Interviewer: The target is OLC1v1023494C1, a protein from the plant Oldenlandia corymbosa, and the binder is a nanobody. Both are numbered sequentially along the chain.

Target sequence: MRQKVVIKVVSMSDHKTRKKALKTVVSCFGVDSIALQGESKDKIEVIGEGMDAVTITKSLRKNVGHAEIVNLGPVD

Starting nanobody: QVQLQESGGGLVQAGGSLRLSCAASGGTISTYSMGWFRQAPGKEREFVAASSSSGGSTYYADSVRGRFTISRDNAKNTVYLEMNSLKPEDTAVYYCAAAVVPGGGISHPLVIDFWGQGTQVTVSS

In silico complex, binder last:
């Protein structure tokens, strides 16, 4: 079943940080697509199957900076 | 390192079909997630379709789902985009894209590592 995870990441206004965050997420298992959300484009919407939202968030914290899951659920 | 060259673009009437090709050199497409993006005048480059490097999964933008088909021929080192039921809204420069990522989730331009030069597709009403 496909899932949607929305993760807020710090410093996303910085172009290099934004690129690194997106590359980090798409390199995780099960990721089918990504998009930026929010007025400041500081949230990454991640859609996929078999994803581990905690692992994705940990990878973002390791490679980029503070990251937190703000939404998690099935795709409608 | 890998270089991508699109071909097959042109002028077609609405309802028509085109097949785009993307020939790769300097690298093997089996090691990349491959995709197509497009850019209409005055708009940002947008995702169209992707094929995972693991060779099984394909992904499409909602606007083209059911009309476009991405495929690859690893022996010819080539990626294709079959475009059917074309609409004037599909008019754009189409770009072949490659990314060094394990999955096929290359739906954002910032994750792309290599771009082709682009081929123009014009759909007349």
């Amino acid at each position: 079943m496909r899932q949607k995870v929305v993760i807020k990441v710090v410093s996303m206004s910085d172009h290099k940080t934004r690129k690194k965050a997106l590359k980090t997420v798409v390199s995780c298992f099960g990721v089918d697509s990504i998009a930026l959300q929010g007025e400041s484009k500081d949230k990454i919407e991640v859609i996929g199957e078999g994803m581990d939202a905690v692992t994705i968030t940990k990878s973002l914290r390791k490679n980029v900076g503070h990251a937190e899951i703000v939404n998690l659920g099935p795709v409608d | 390192q890998v270089q991508l060259q699109e071909s097959g673009g042109g002028l077609v009437q609405a309802g028509g079909s085109l097949r785009l090709s993307c020939a790769a050199s300097g690298g093997t497409i089996s090691t990349y997630s491959m995709g197509w993006f497009r850019q209409a005048p005055g708009k940002e480059r947008e995702f169209v379709a992707a094929s995972s490097s693991s060779g099984g999964s394909t992904y499409y933008a909602d606007s083209v789902r059911g009309r476009f088909t991405i495929s690859r021929d690893n022996a010819k080192n080539t990626v294709y985009l079959e475009m059917n039921s074309l609409k004037p809204e599909d008019t754009a420069v189409y770009y072949c894209a490659a990314a060094v990522v394990p999955g096929g989730g290359i739906s954002h331009p910032l994750v792309i590592d290599f771009w082709g030069q682009g081929t123009q597709v014009t759909v007349s009403s």

Designer: Everything here is computed, structures and outcomes alike: binding is predicted from how a model scores the interface, and none of it is measured.

Interviewer: Round one pairs two CDR3 changes, I106W + D113V. What happens?

Designer: The pair is predicted to diminish binding greatly, so the starting design remains the template. There, D113 forms a salt bridge with the target's K23, a helix residue, while I106 has no steady contact with the target. With both changes in, the model can't place either new side chain reliably. Valine has no charge to offer K23, which probably hurts, but W106 arrives at the same time, so the blame can't be assigned.

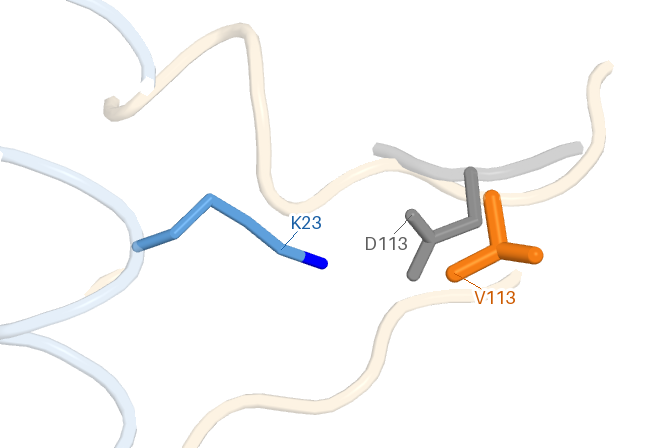
Close-up of D113V, laid onto the earlier design's pose, with the old side chain in gray, the new one in orange and the target's K23 in blue. Each close-up shows one of several predicted models, with close polar atoms joined by dashes; the text follows the consensus of the predictions, so the two can differ.

Interviewer: Next, G104I + I106P, also in CDR3. G104 has no side chain at all, so isoleucine adds bulk there.

Designer: Predicted binding is much weaker, and the template stands. G104 only grazes the target's V31 and D32, and I106 still has no steady partner. Neither replacement gets a dependable position in the model. One possible reason is that the loop has little room for a larger side chain at 104, though proline at 106 could equally be the problem.

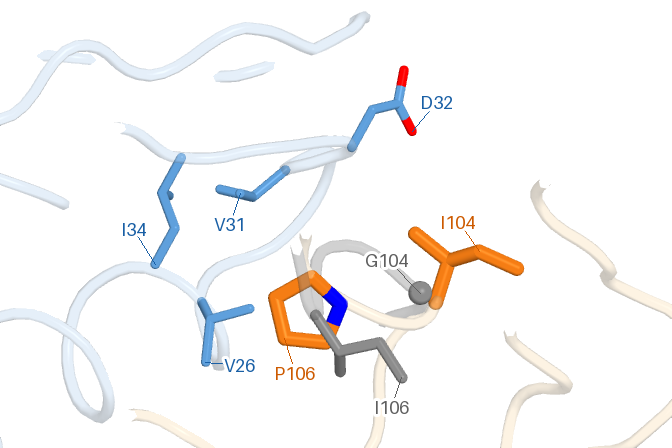
Close-up of G104I + I106P, with the target's V26, V31, D32 and I34.

Interviewer: Then H108F + V111W, two aromatic side chains going into CDR3 together.

Designer: This is expected to be a much weaker binder, and it is not carried forward. In the template, H108 packs against the target's L22 and I34. V111 nestles among L22, K23 and V26, and its backbone hydrogen-bonds to K23. None of that can be read with confidence once the changes are made. Tryptophan is far larger than valine, so crowding at 111 is a fair guess, but the round doesn't separate the two positions.

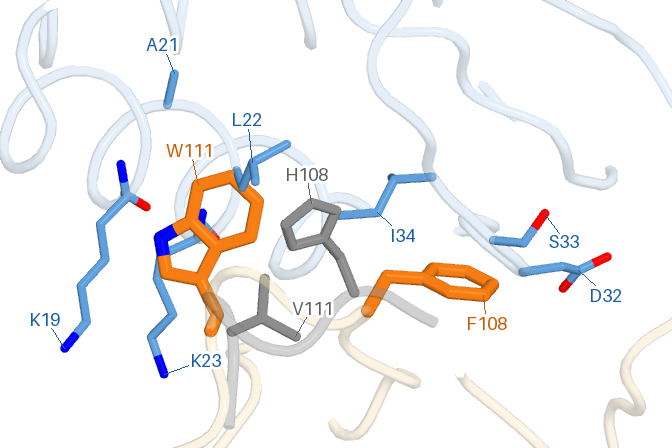
Close-up of H108F + V111W, laid onto the earlier design's pose, with target residues including L22, K23 and I34.

Interviewer: V101I + P102L looks gentler: nonpolar residues replaced by nonpolar residues.

Designer: Even so, predicted binding is weaker, a plain drop rather than a drastic one, and the template is kept. V101 rests on the target's V26 and P102 on S27, both near the end of a helix. Neither new side chain has a trustworthy placement. Polarity hardly changes, so it offers no explanation, and the contacts don't supply another.

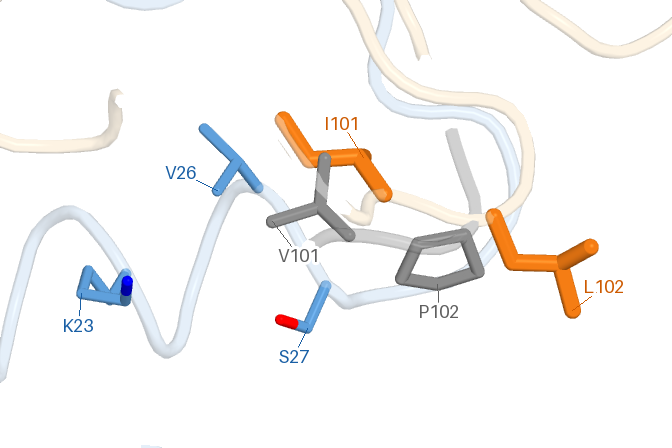
Close-up of V101I + P102L, with the target's K23, V26 and S27.

Interviewer: Position 104 comes up again in G104M + D113W. Does a flexible side chain fare differently from isoleucine?

Designer: No, the pair is predicted to diminish binding greatly, and the template is unchanged. G104 has only its light touch on V31 and D32 to lose, whereas D113 has the salt bridge with K23. The model is unsure where methionine and tryptophan go. Tryptophan can't replace the lost negative charge, which is a likely cost, while the effect of methionine stays hidden behind it.

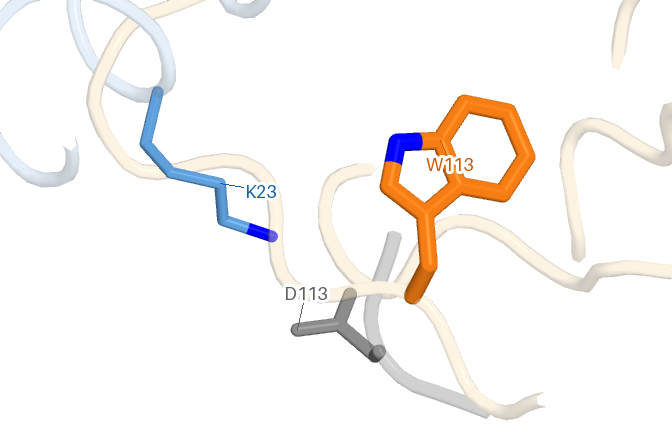
Close-up of D113W, laid onto the earlier design's pose, with the target's K23.

Interviewer: H108M + V111I returns to two positions already seen, this time with smaller nonpolar side chains.

Designer: It is expected to be a much weaker binder, so the template holds. The contacts at stake are H108 against L22 and I34, and V111 among L22, K23 and V26 with its backbone hydrogen bond to K23. No clear arrangement of the new side chains emerges. Isoleucine is only a little larger than valine and just as nonpolar, so the size of the drop isn't easily explained, and methionine may share in it.

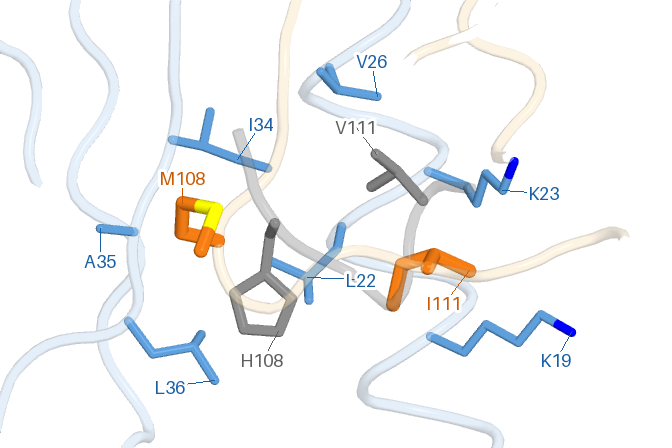
Close-up of H108M + V111I, with target residues including L22, K23, V26 and I34.

Interviewer: Now Y59R + V100E, which reaches into CDR2 and adds one charge of each sign.

Designer: Predicted binding is stronger, and this pair becomes the new template. Y59 already packs on the target's D32 and hydrogen-bonds to it. R59 keeps the packing, adds a salt bridge with D32, and its side chain hydrogen-bonds to the backbone of V31 and D32. E100, like V100 before it, comes only slightly near K23. Elsewhere, P102 lets go of S27. A positive charge facing acidic D32 is a sensible reason for the gain, but the two changes came together, so E100 may contribute.

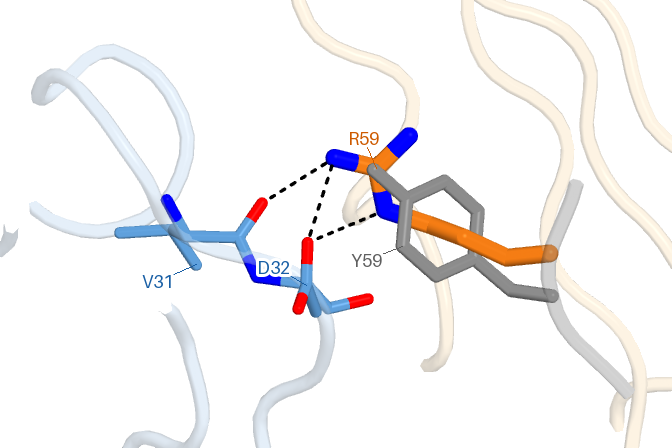
Close-up of Y59R, with the target's V31 and D32.

Interviewer: On that template, V101W is a single change. Could a big aromatic cover more of the helix?

Designer: It is predicted to diminish binding greatly, and here the effect belongs to one change alone. V101 now packs on the target's K23 and S27. The model finds no settled position for W101, so any extra coverage is not in evidence. Tryptophan's bulk is the likeliest culprit, and the template stays as it was.

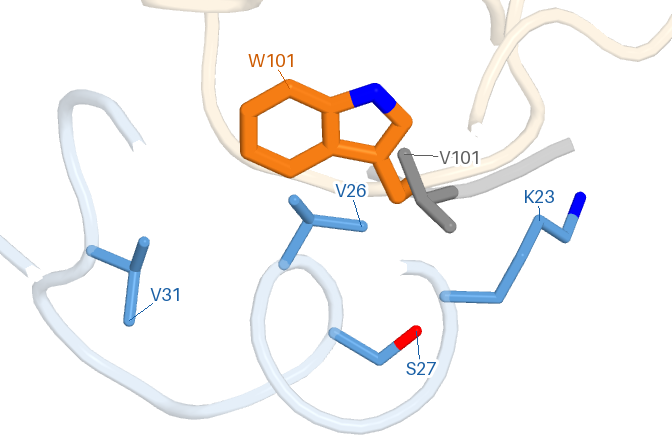
Close-up of V101W, with the target's K23, V26, S27 and V31.

Interviewer: G104Y is another single change. Tyrosine could at least reach something.

Designer: It does reach something, yet predicted binding is much weaker. G104 merely brushes D32, while Y104 packs on D32 and hydrogen-bonds to it. In exchange, V111 loses its backbone hydrogen bond to K23. The bulky side chain may be disturbing the way the rest of CDR3 sits, which would make a local gain costly overall. The template is not replaced.

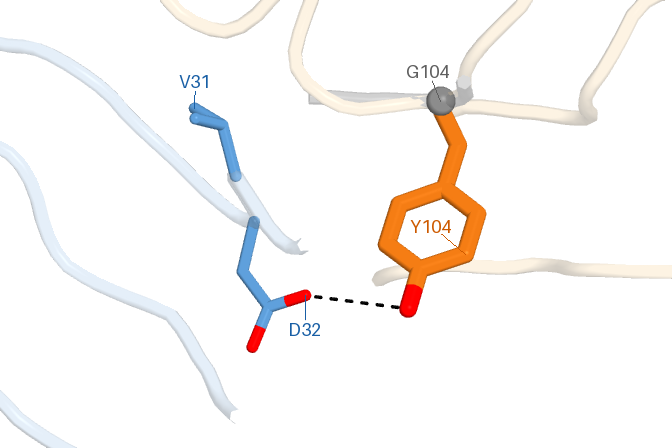
Close-up of G104Y, with the target's V31 and D32.

Interviewer: V111N, alone, swaps a nonpolar side chain for a polar one of similar size.

Designer: The change is expected to make a much weaker binder, and the template survives. V111 packs on L22, K23 and V26, with its backbone hydrogen bond to K23 intact in the template. For N111 there is no placement worth trusting. A polar amide is a poor match for the nonpolar side chains of L22 and V26, which is the probable reason.

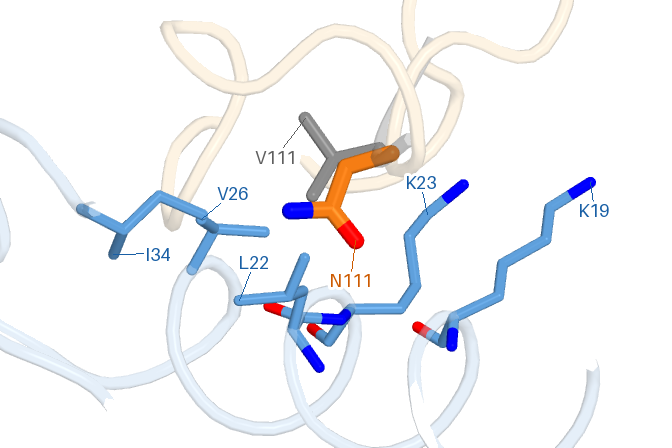
Close-up of V111N, laid onto the earlier design's pose, with target residues including L22, K23 and V26.

Interviewer: And V101Y + S107A, which adds a ring at one position and removes a hydroxyl at the other?

Designer: Predicted binding is much weaker again, with no change of template. V101 sits on K23 and S27. S107 packs on the target's S33, and its side chain hydrogen-bonds to the backbone of I34, on a strand. The new residues can't be located with confidence. Alanine has no polar group to make that hydrogen bond, a plausible loss, but Y101 could be responsible too.

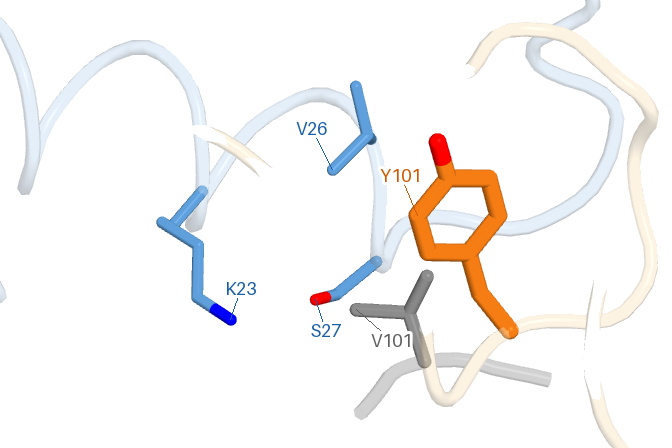
Close-up of V101Y, with the target's K23, V26 and S27.

Interviewer: E100D + S107H keeps the acid at 100 and enlarges 107.

Designer: The pair is predicted to diminish binding greatly, although several contacts look good. H107 keeps the packing on S33 and the hydrogen bond to I34's backbone, and adds packing on I34. D100 is as marginal near K23 as E100 was. D113 gains a salt bridge with the target's K19, and I112 a backbone hydrogen bond to the same residue. Against that, R59 no longer packs on D32, and V111 loses its backbone hydrogen bond to K23. Those losses may matter, but the contacts alone don't account for so large a drop. The template stays.

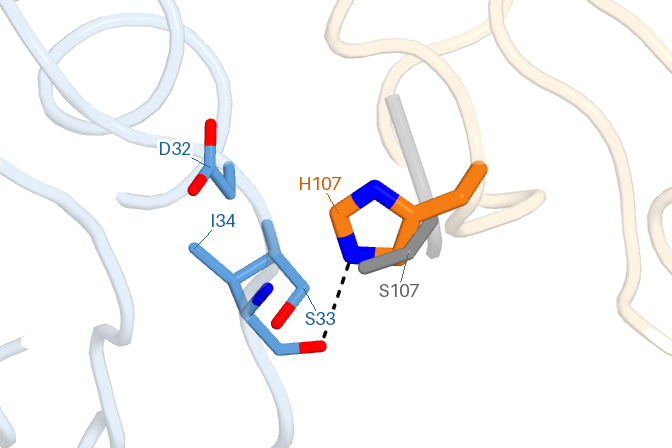
Close-up of S107H, with the target's D32, S33 and I34.

Interviewer: L110I + D113F: a near-neighbor swap beside a larger one.

Designer: This one is expected to be a much weaker binder, so it goes no further. L110 packs on the target's R18 and L22, and D113 holds its salt bridge with K23. Neither I110 nor F113 has a pose to rely on. Leucine and isoleucine are alike in size and polarity, so the missing charge at 113 is the more obvious suspect, though not a proven one.

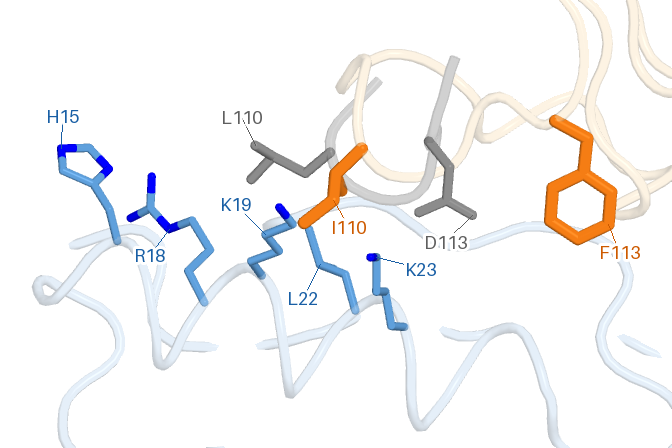
Close-up of L110I + D113F, with target residues including R18, L22 and K23.

Interviewer: R59Y + V111Q puts the original tyrosine back at 59 and a longer polar side chain at 111.

Designer: Predicted binding is much weaker, and the template keeps R59 and V111. R59 has its salt bridge with D32 and its hydrogen bonds to the backbone of V31 and D32. V111 has its packing on L22, K23 and V26. Both sets of contacts become uncertain. Glutamine's polar side chain suits that nonpolar surroundings poorly, a reasonable inference, while the cost of giving up R59 can't be told apart from it.

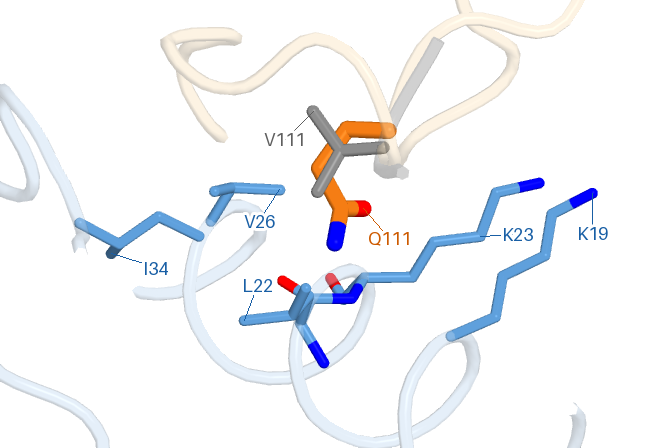
Close-up of V111Q, with target residues including L22, K23 and V26.

Interviewer: What about two acids at once, L110E + D113E? The helix does have R18 and K23 to offer.

Designer: Despite those positive charges, the pair is predicted to diminish binding greatly. L110 packs on R18 and L22, and D113 bridges K23, but the model gives no firm position to either glutamate. E110 replaces a nonpolar side chain beside L22 with a charged one, which is probably unfavorable. E113 keeps the charge in a longer side chain, and its share is unknown. The template is untouched.

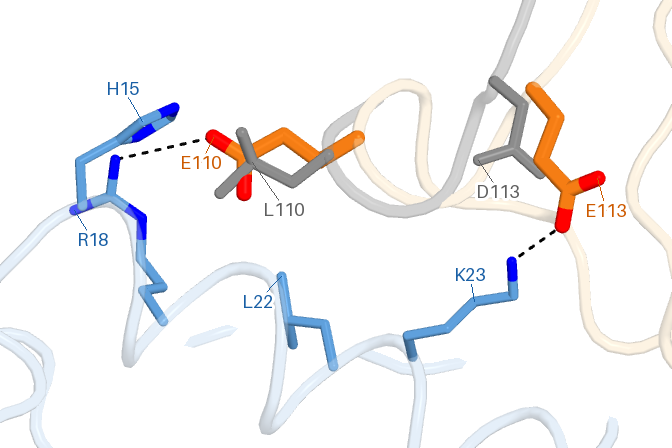
Close-up of L110E + D113E, with the target's H15, R18, L22 and K23.

Interviewer: S57R + V101E spans both loops, with a base in CDR2 and an acid in CDR3.

Designer: It is expected to be a stronger binder, and it takes over as the template. S57 has no steady contact, whereas R57 forms a salt bridge with D32, packs on the target's G30 and hydrogen-bonds to its backbone. V101 packs on K23 and S27. E101 keeps both, adds V26 and makes a salt bridge with K23. Each change places a charge opposite its counterpart, which likely explains the gain, though the split between them is unknown.

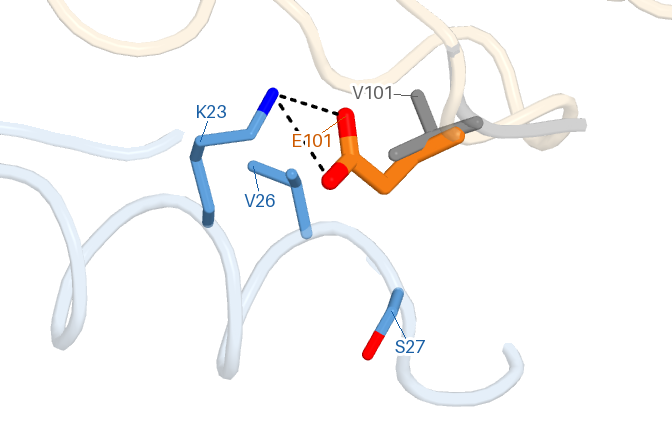
Close-up of V101E, with the target's K23, V26 and S27.

Interviewer: With R57 in place, R59N removes the charge at 59. Does that give something away?

Designer: Apparently not: predicted binding is stronger, and N59 joins the template. In the template just before this change, R59 packs on D32 and hydrogen-bonds to its backbone, but it also lies close to the target's R2, another positive charge. N59 retains the packing and the hydrogen bond. Relief from that repulsion is the natural inference, and this is a single change, so the gain is its own.

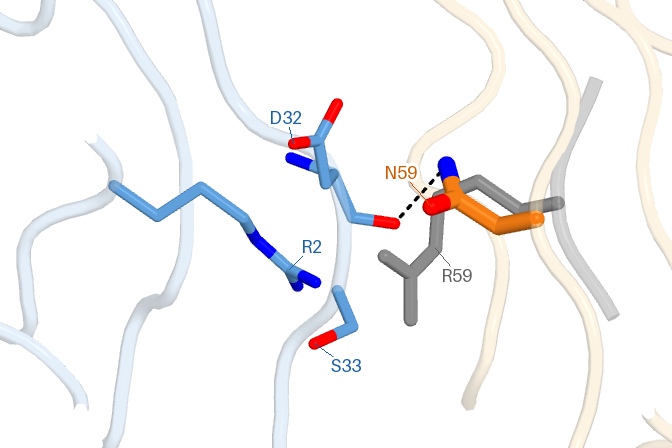
Close-up of R59N, with the target's R2, D32 and S33.

Interviewer: E101R + G105A reverses the charge at 101 and adds a methyl group at 105.

Designer: The pair is predicted to diminish binding greatly, and the template remains. E101 packs on K23, V26 and S27 and bridges K23, while R101 packs only on V26. A105 packs on V26, V31 and D32, where G105 made only faint contact, and L110 picks up K19. But R57 loses its packing and hydrogen bond at G30, and N59 its packing on D32. Arginine facing K23 sets like charges together, a probable cost, though A105 may add to the damage.

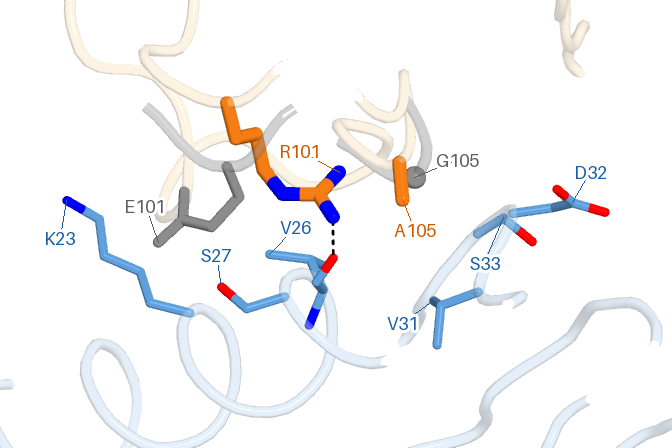
Close-up of E101R + G105A, with target residues including K23, V26, V31 and D32.

Interviewer: So which design ends up on top?

Designer: The one carrying S57R, Y59N, V100E and V101E relative to the start. It is predicted to bind far more strongly than the starting design.

Final nanobody: QVQLQESGGGLVQAGGSLRLSCAASGGTISTYSMGWFRQAPGKEREFVAASSSSGGRTNYADSVRGRFTISRDNAKNTVYLEMNSLKPEDTAVYYCAAAEEPGGGISHPLVIDFWGQGTQVTVSS

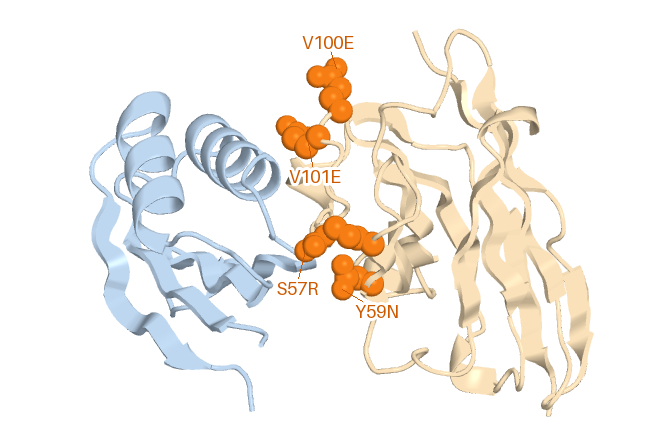
The whole final complex, with the target in pale blue, the nanobody in pale orange and the side chains that differ from the start as orange spheres.

Interviewer: What does this target want from a binder?

Designer: The predictions favor charges matched to two spots. Around D32, CDR2 does best with arginine at 57 and a small, neutral, polar asparagine at 59, which avoids crowding R2 with a second positive charge. Around K23, CDR3 does best with acids: glutamate at 101 and aspartate at 113. Tryptophan at 101 fails on its own, and every replacement tried at 113 fares badly, though always alongside another change.

Between those spots, the helix favors compact nonpolar contact. Valine at 111 is the clearest case, since asparagine alone is enough to spoil the prediction. Leucine at 110 and histidine at 108 also look worth keeping, as does serine at 107 for its hydrogen bond to I34's backbone, but the evidence there comes only from paired changes.

Avoid bulk at G104: tyrosine alone weakens predicted binding sharply even while gaining contacts with D32. G105 and I106 are best left alone too, with less certainty. The wider lesson is that a new contact counts for little if the rest of the loop loses its hold.